The starting design is a 63-residue minibinder against an archaeal YkgJ family cysteine cluster protein. All structures and binding outcomes here are computed predictions, not measurements.

Target: MDEDLCQTLSRACDDCHLAGGCCFEARPPLSQKRIDILMENGVSADAIEFVGYKRLRLRQDGFCVLFRDGKCSIHDIKPETCVAGPFTFDIEDDMLQIFLKRESICPMVRFLRANRKAYDALFETSVEKIMDLIRSVPEEEMAQILQIDEPQTDLVAEIRLED

Starting design: QDLPRFAAGSNARVRIFDLDSGRSYSFDARANLLNADGMDERAYDRLVRLARKTLAFYRARRQ

The predicted pose of the binder on its target:
């Protein structure tokens, strides 16, 4: 079952009609900790840009600069928002809000809605990674990240961040 | 005193939406369910597990 679940999630991403759609226009924000990990694993500093916060660059064709040969070249060390997949977040007044993309823009969501175990597993991982990012990115950079409009999403959780 | 998404004076810490019903369920810092309106017992076990994990991640990273 756990192996079948992992295989099914991988297949949903592989069968995306946008040919690696999660890497199209994906400009994942990067903490310095994530940058250090990427560079220790051979990623060039040229892959990273600063636009008020640190992020991966895009190629001219709109895919992430690290998308190569039809797949992510850093799959095992992906940035936190790439691991979270269709889950996105916002922070408003010390409330962390977790959203899920609609299946019209992320086909994996159809599978997640039909498979509760897969949904729960990815939700747990996504919340963990989102919290890791929030703690690792300077406040002023996070403020810029939070200005990014998200596409059609549905609220799925809220977490109060302070005591 | 207006007011985070949670009601003023609430001890709610986490709110999780059930995708099937569209209802939300709020949990305190110990993952006790605060509003059980219409919840299926099988959904309860799953949702309390999600709340516990969320709270554990948050606690571990508070400092």
């Amino acid at each position: 079952m756990d192996e079948d679940l992992c295989q099914t999630l991988s297949r949903a991403c592989d069968d995306c009609h946008l040919a690696g759609g999660c890497c199209f226009e994906a400009r994942p924000p990067l903490s310095q900790k994530r940058i250090d990990i990427l560079m220790e694993n051979g990623v060039s500093a040229d892959a990273i840009e600063f636009v008020g916060y640190k992020r991966l660059r895009l190629r001219q064709d709109g895919f992430c600069v690290l998308f190569r040969d039809g797949k992510c070249s850093i799959h095992d060390i992906k940035p936190e928002t790439c691991v979270a997949g269709p889950f996105t977040f916002d922070i408003e007044d010390d409330m962390l809000q977790i959203f899920l993309k609609r299946e019209s823009i992320c086909p994996m969501v159809r599978f997640l809605r039909a498979n509760r175990k897969a949904y729960d597993a990815l939700f747990e991982t996504s919340v963990e990674k989102i919290m890791d990012l929030i703690r690792s990115v300077p406040e002023e950079e996070m403020a810029q990240i939070l200005q990014i409009d998200e596409p059609q999403t549905d609220l799925v959780a809220e977490i109060r961040l302070e005591d | 005193q207006d007011l985070p998404r949670f009601a003023a004076g609430s001890n709610a810490r986490v709110r999780i939406f059930d995708l099937d019903s569209g209802r939300s369920y709020s949990f305190d810092a110990r993952a006790n369910l605060l509003n059980a309106d219409g919840m299926d017992e099988r959904a309860y076990d799953r949702l309390v597990r999600l709340a516990r994990k969320t709270l554990a991640f948050y606690r571990a990273r508070r400092q």

The binder's first strand pairs with the target strand spanning Val156 to Arg160. Its helix lies against the target helix carrying Asp120, Phe123, Glu124, Val127 and Met131. Any residue numbered above 63 belongs to the target. Each design makes replacements in the parent, the best design so far.

## Design 1

Binder Arg5 grazes target Met95 and Glu158, while Arg13 lies against the like-charged Arg160. Might R5A with R13E be expected to bind more poorly?

Prediction: Yes, poorer binding is expected, and the parent stays. Ala5 has no steady contact. Glu13 keeps the backbone pairing with Arg160 but forms no salt bridge and loses a hydrogen bond to the Glu162 backbone. Either replacement could be responsible.

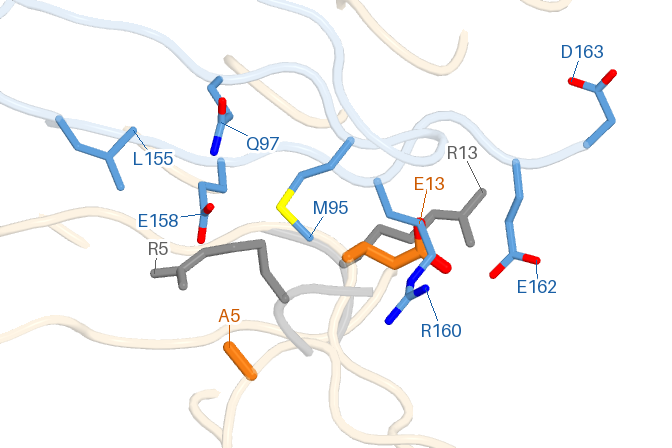
R5A and R13E near target Met95, Glu158 and Arg160, with old side chains gray, new ones orange and target residues blue. Here and below, any dashes link polar atoms that lie close in one sampled model; the discussion ignores those that don't recur across predictions.

## Design 2

Binder Phe17 rests on target Leu155 and Val156. Tyr58 rests on Met131 and Leu161 and hydrogen-bonds to the target backbone. How does F17H with Y58R stack up against the parent?

Prediction: Ahead of it, becoming the new parent. His17 keeps the packing, reaches Ala157 and hydrogen-bonds to Glu158. Arg58 bonds to the Arg160 backbone and forms a salt bridge with Asp163. Both plausibly suit this acidic edge.

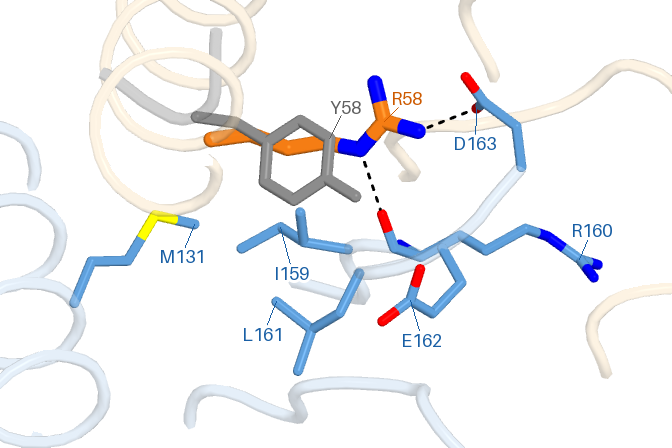
Y58R with target Met131, Arg160 and Asp163.

## Design 3

Binder Arg46 forms a salt bridge with target Asp120, close to Arg116, and Arg49 forms one with Glu124. Is R46E with R49M likely to gain or lose affinity?

Prediction: Likely to lose affinity, so the parent stays. Glu46 pairs with Arg116 but faces the like-charged Asp120, and Met49 has no steady contact. Trading two salt bridges for one probably hurts.

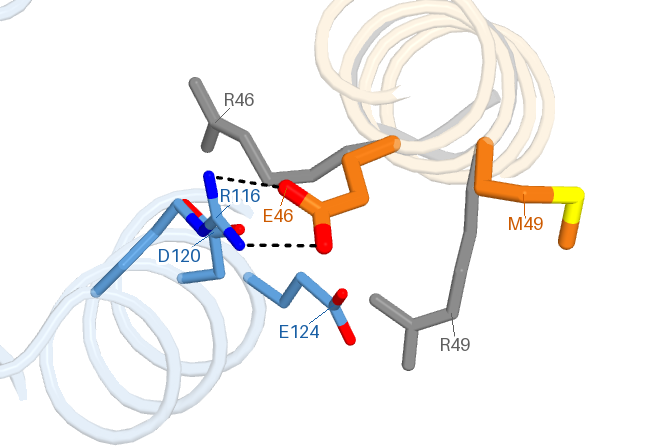
R46E and R49M with target Arg116, Asp120 and Glu124.

## Design 4

Binder Ala7 brushes target Arg160, Arg13 contacts Arg160 and Asp163, and Arg49 pairs with Glu124. Do A7V, R13P and R49L make a better binder?

Prediction: No, a far poorer one, and it is dropped. Val7 and Leu49 have no steady contacts, and Pro13 keeps only a backbone bond to Arg160. Two salt bridges disappear, and proline may also strain the strand.

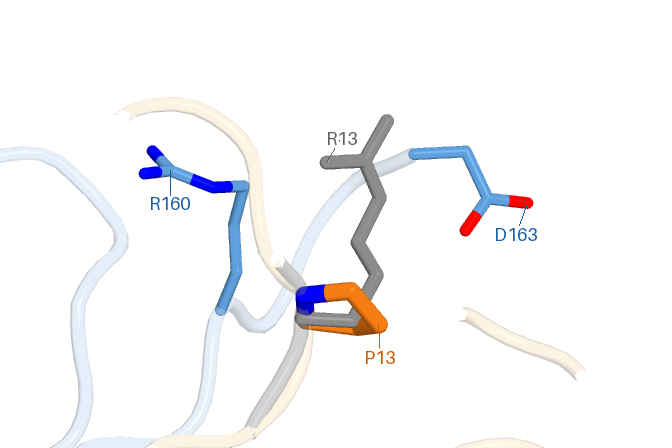
R13P with target Arg160 and Asp163.

## Design 5

Binder Val14 grazes target Glu158 and Ile159, while Arg49 and Lys53 both pair with Glu124. If the binder carried V14N, R49H and K53Y, would binding get stronger?

Prediction: No, it would weaken greatly, and the parent stays. No reliable pose emerges, so the cause is uncertain. Removing both positive partners of Glu124 is one candidate, and putting polar asparagine beside Ile159 is another.

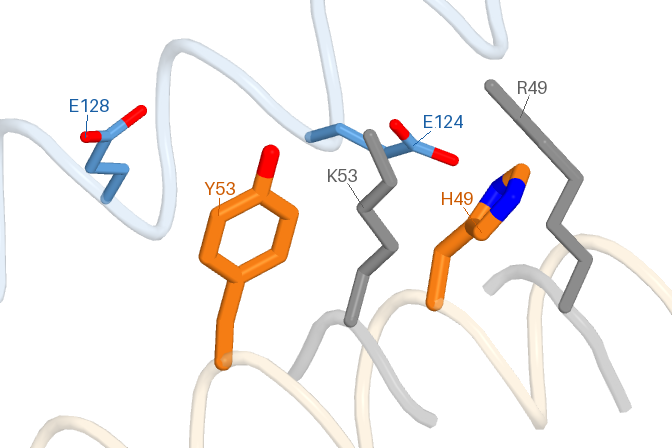
K53Y and R49H with target Glu124 and Glu128.

## Design 6

Binder Phe6 covers target Met95, Glu158 and Arg160, His17 pairs with Val156, and Ala31 has no steady contact. Might F6L, H17R and A31E be expected to bind more poorly?

Prediction: Yes, much poorer binding is expected, and the parent stays. The binder sits differently, with Leu6 and Glu31 making no steady contact. Arg17 forms a salt bridge with Glu158 and pairs with its backbone instead of Val156's, suggesting that the strand has slipped.

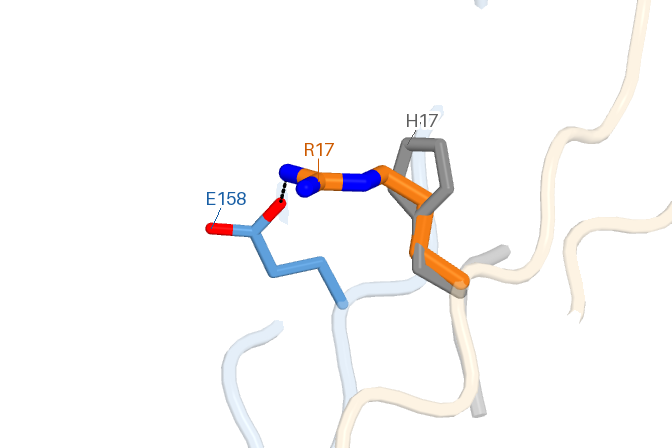
H17R with target Glu158, the old binder laid onto the new pose.

## Design 7

Binder Arg49 pairs with target Glu124, and Phe57 lies across Glu124, Val127 and Glu128. How does R49Y with F57I stack up against the parent?

Prediction: Far behind it, so neither is kept. The model finds no dependable pose, leaving no contacts to explain the drop. Losing the Arg49 salt bridge may contribute.

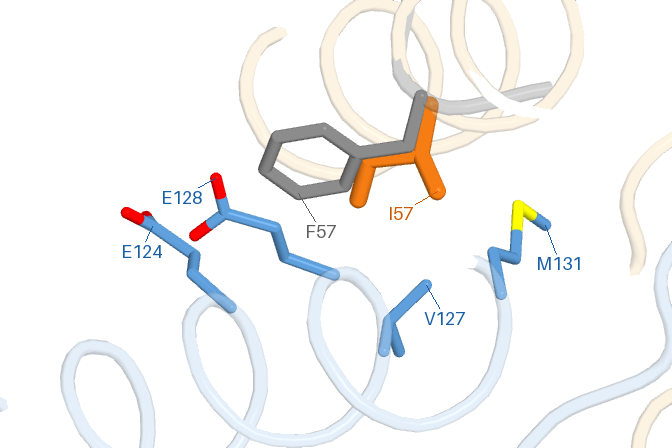
F57I with target Glu124, Val127 and Glu128, the variant laid onto the parent's pose.

## Design 8

Binder Arg52 has no steady contact, Thr54 touches target Ile159, and Phe57 lies on the target helix. Is the combination of R52E, T54V and F57A likely to gain or lose affinity?

Prediction: Likely to gain affinity, and it becomes the parent. Val54 reaches Phe123 and Val127 as well as Ile159, Ala57 only skims the helix, and Glu52 makes no steady contact. Swapping a hydroxyl for a methyl plausibly suits this hydrophobic patch, though the three effects cannot be separated.

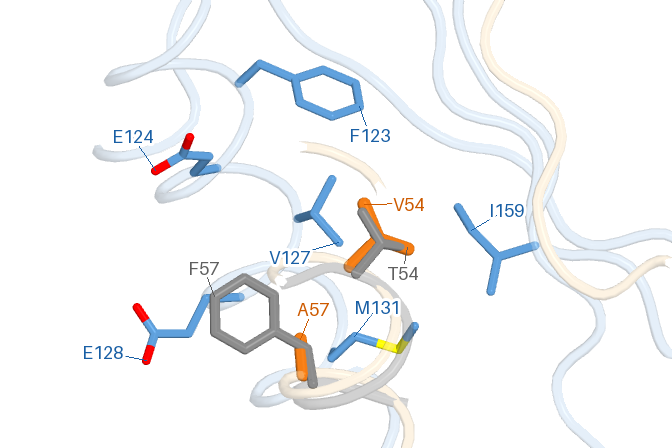
T54V and F57A with target Phe123, Val127 and Ile159.

## Design 9

Binder Phe6 rests on target Met95, Glu158 and Arg160, and Arg13 forms a salt bridge with Asp163. Does F6L with R13L make a better binder?

Prediction: No, a poorer one, and the parent stays. Leu13 touches Met95 and Arg160 but cannot replace the salt bridge. Leu6 has no steady contact, and binder Arg61 leaves Met131. These losses together may explain the decline.

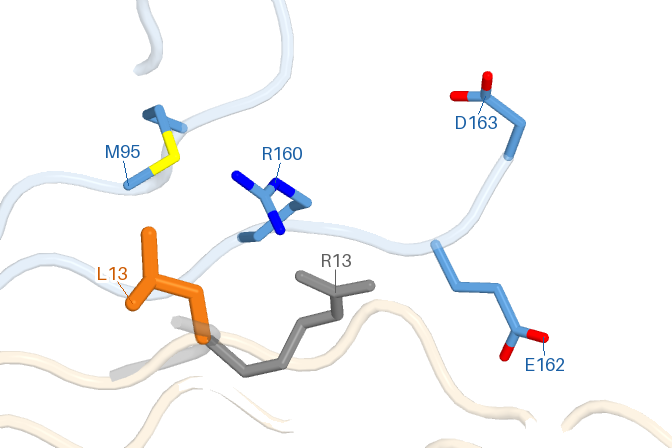
R13L with target Met95, Arg160 and Asp163.

## Design 10

Binder Ile16 brushes target Val156 and Ala157, and Ala57 skims Val127, Glu128 and Met131. If the binder carried I16V and A57H, would binding get stronger?

Prediction: No, it would weaken, so both are dropped. Val16 touches the same residues, and His57 hydrogen-bonds to Glu124. However, binder Leu50, Arg61 and Arg62 each lose a contact, perhaps because the larger side chain shifts the helix.

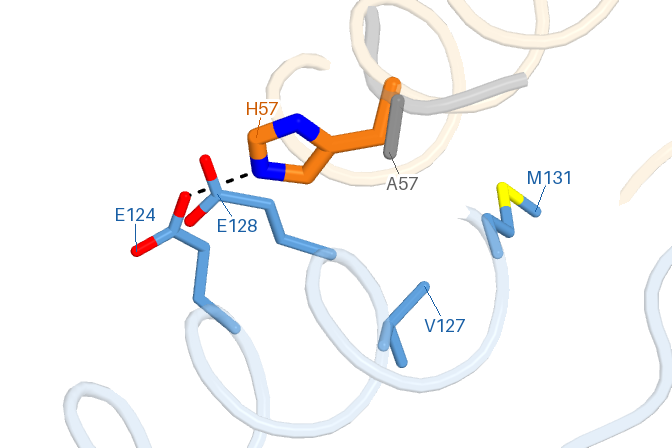
A57H with target Glu124, Val127 and Glu128.

## Design 11

Binder Ala8 has no steady contact, and Arg61 lies on target Met131, Ile134 and Leu161. Might A8P with R61F be expected to bind more poorly?

Prediction: No, it should bind better, and it becomes the parent. Phe61 keeps those contacts and adds Arg135. An aromatic ring probably suits this largely hydrophobic patch, while Pro8, though off the interface, might stiffen its loop.

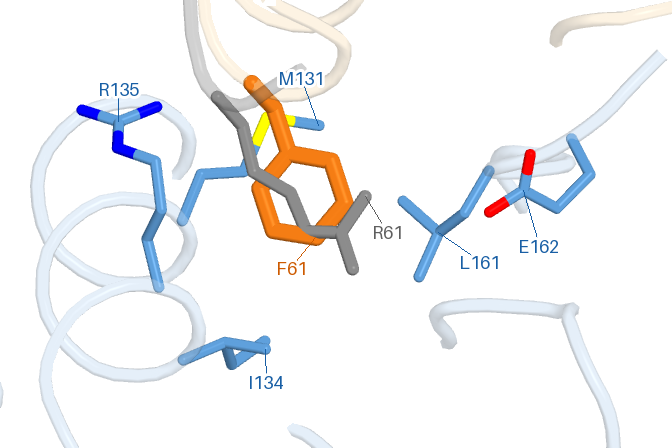
R61F with target Met131, Ile134, Arg135 and Leu161.

## Design 12

Binder Arg13 contacts target Arg160 and Asp163, while Ser26 has no steady contact. How does R13L with S26D stack up against the parent?

Prediction: Roughly level, so the parent stays. Leu13 keeps the backbone bond and packing with Arg160, and Asp26 stays off the interface. Relief from charge repulsion may offset the lost salt bridge.

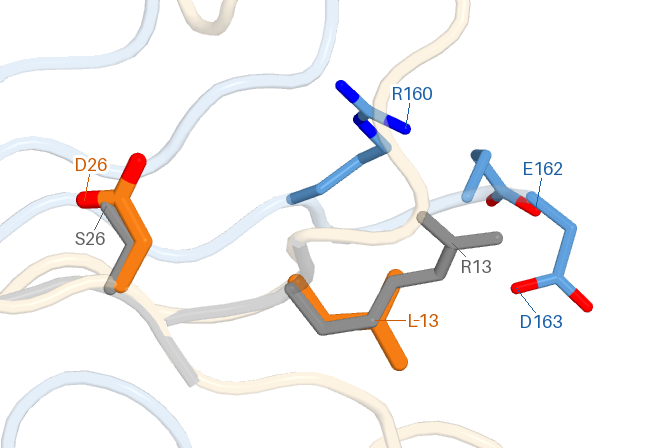
R13L and S26D, with target Arg160 and Asp163.

## Design 13

Binder Phe6 covers target Met95, Glu158 and Arg160, Arg13 pairs with Asp163, and Lys53 rests on Glu124. Is the combination of F6L, R13L and K53A likely to gain or lose affinity?

Prediction: Likely neither, and the parent stays. Leu6 holds only Met95, but Leu13 still pairs with Arg160 and Ala53 still touches Glu124. The lost contacts seem dispensable here.

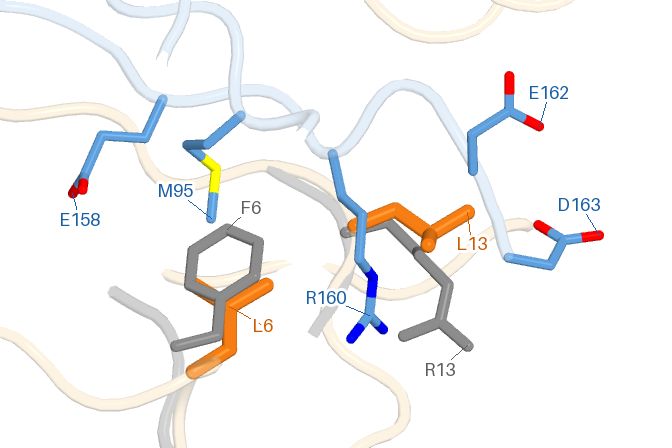
F6L and R13L with target Met95, Glu158 and Arg160.

## Design 14

Binder Phe6 and Arg13 both lie against target Arg160. Does F6L with R13L make a better binder than the present parent?

Prediction: No, they are on par, and the parent stays. Both leucines bond to Arg160 through the backbone, and Leu6 touches Met95 and Glu158. The same pair fares worse in design 9, so Pro8 or Phe61 may make the binder more tolerant.

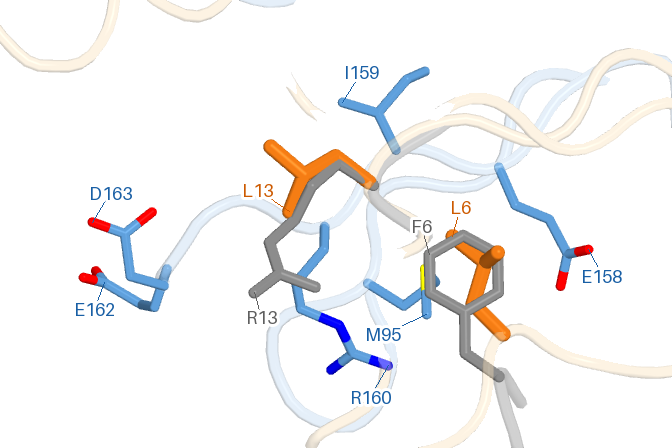
F6L and R13L with target Met95, Ile159 and Arg160.

## Design 15

Binder Asn11 has no steady contact, while Phe6 and Arg13 rest on target Arg160. If the binder carried F6L, N11D and R13L, would binding get stronger?

Prediction: No, it would stay about the same, and nothing is carried forward. The leucines sit as in design 14. Asp11 makes no steady contact, which probably explains its lack of effect.

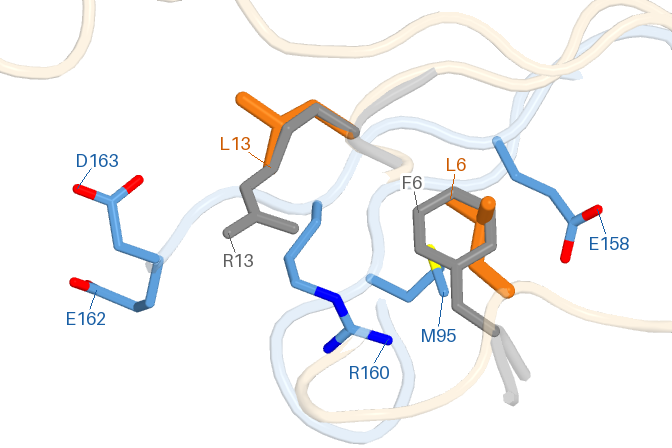
F6L and R13L with target Met95, Glu158 and Arg160.

## Design 16

Binder Arg13 contacts target Arg160 and Asp163, and Lys53 touches Glu124. Might R13L with K53A be expected to bind more poorly?

Prediction: No, binding should be similar, and the parent stays. Leu13 retains Arg160 and Ala53 retains Glu124. Lysine may be dispensable while binder Arg49 supplies a positive partner.

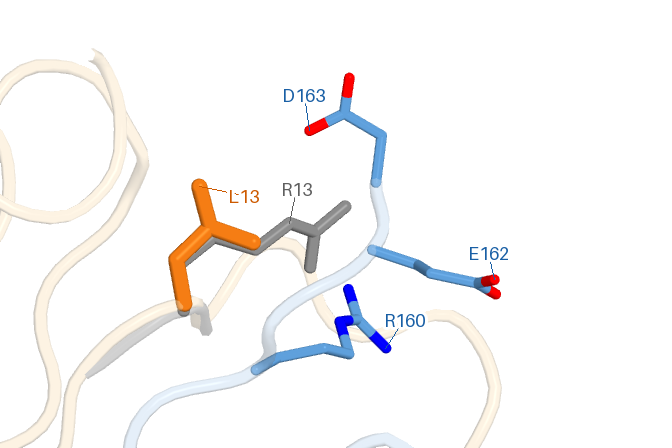
R13L with target Arg160, Glu162 and Asp163.

## Design 17

Binder Phe6 covers target Met95, Glu158 and Arg160. Asp20 pairs with Arg113, and Arg58 with Asp163. How does the combination of F6Y, D20T and R58N stack up against the parent?

Prediction: Behind it, so the parent stays. Tyr6 and Thr20 have no steady contacts. Asn58 touches Met131 and still bonds to the Arg160 backbone, but both salt bridges are gone, a likely cost.

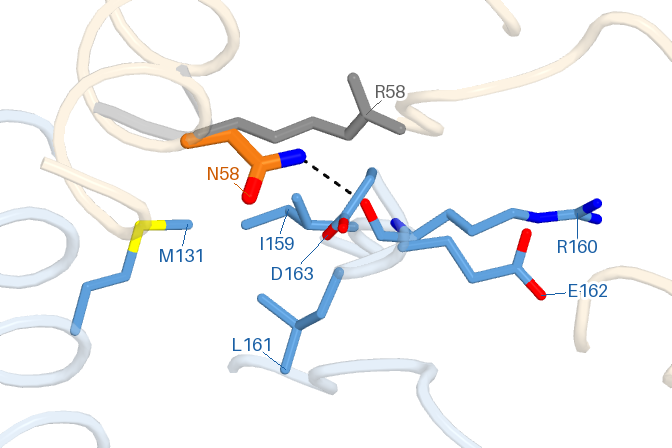
R58N with target Met131, Arg160 and Asp163.

## Design 18

Binder Phe6 rests on target Met95, Glu158 and Arg160, while Ser26 has no steady contact. Is F6L with S26D likely to gain or lose affinity?

Prediction: Likely neither, and the parent stays. Asp26 remains off the interface. Leu6 touches Met95 and makes backbone bonds to Glu158 and Arg160, perhaps compensating for the missing ring.

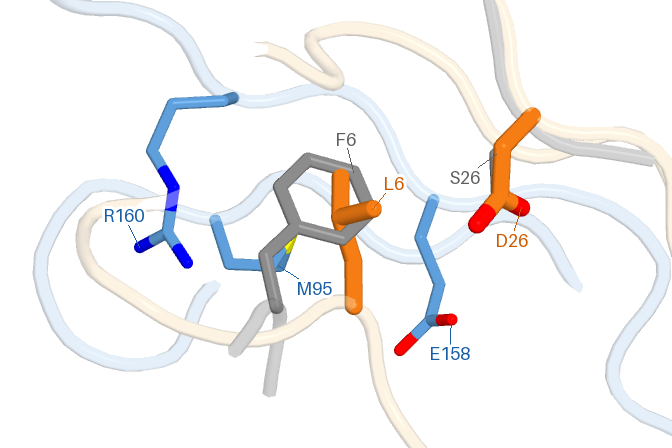
F6L and S26D, with target Met95, Glu158 and Arg160.

## What the target wants

Design 11 is the best overall, carrying A8P, F17H, R52E, T54V, F57A, Y58R and R61F. It has a confidently modelled interface and is predicted to bind far better than the starting design.

Final design: QDLPRFAPGSNARVRIHDLDSGRSYSFDARANLLNADGMDERAYDRLVRLAEKVLAARRAFRQ

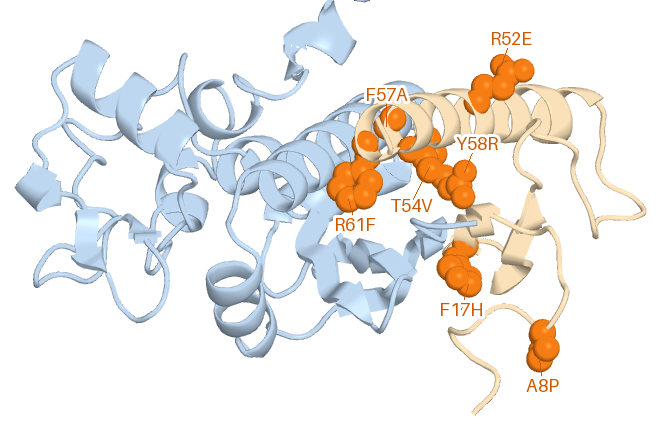
The final complex, with the target pale blue, the binder pale orange and side chains that differ from the start as orange spheres.

The predictions favor a binder strand whose positions 13, 15 and 17 pair with target Arg160, Glu158 and Val156, with histidine at 17 adding a hydrogen bond. On the binder helix, they favor valine at 54 against Phe123 and Ile159, a small residue at 57, and phenylalanine at 61 against Met131, Ile134 and Leu161.

Around this core they favor complementary charges: binder Asp20 for target Arg113, Arg46 for Asp120, Arg49 for Glu124, and Arg58 for Asp163. In the final design, positions 6 and 13 tolerate leucine, 53 tolerates alanine, and 11 and 26 tolerate aspartate.

The predictions argue against proline at 13, arginine at 17, histidine at 57 and giving up Arg49. Because every design changes several residues, these preferences are inferences from combinations.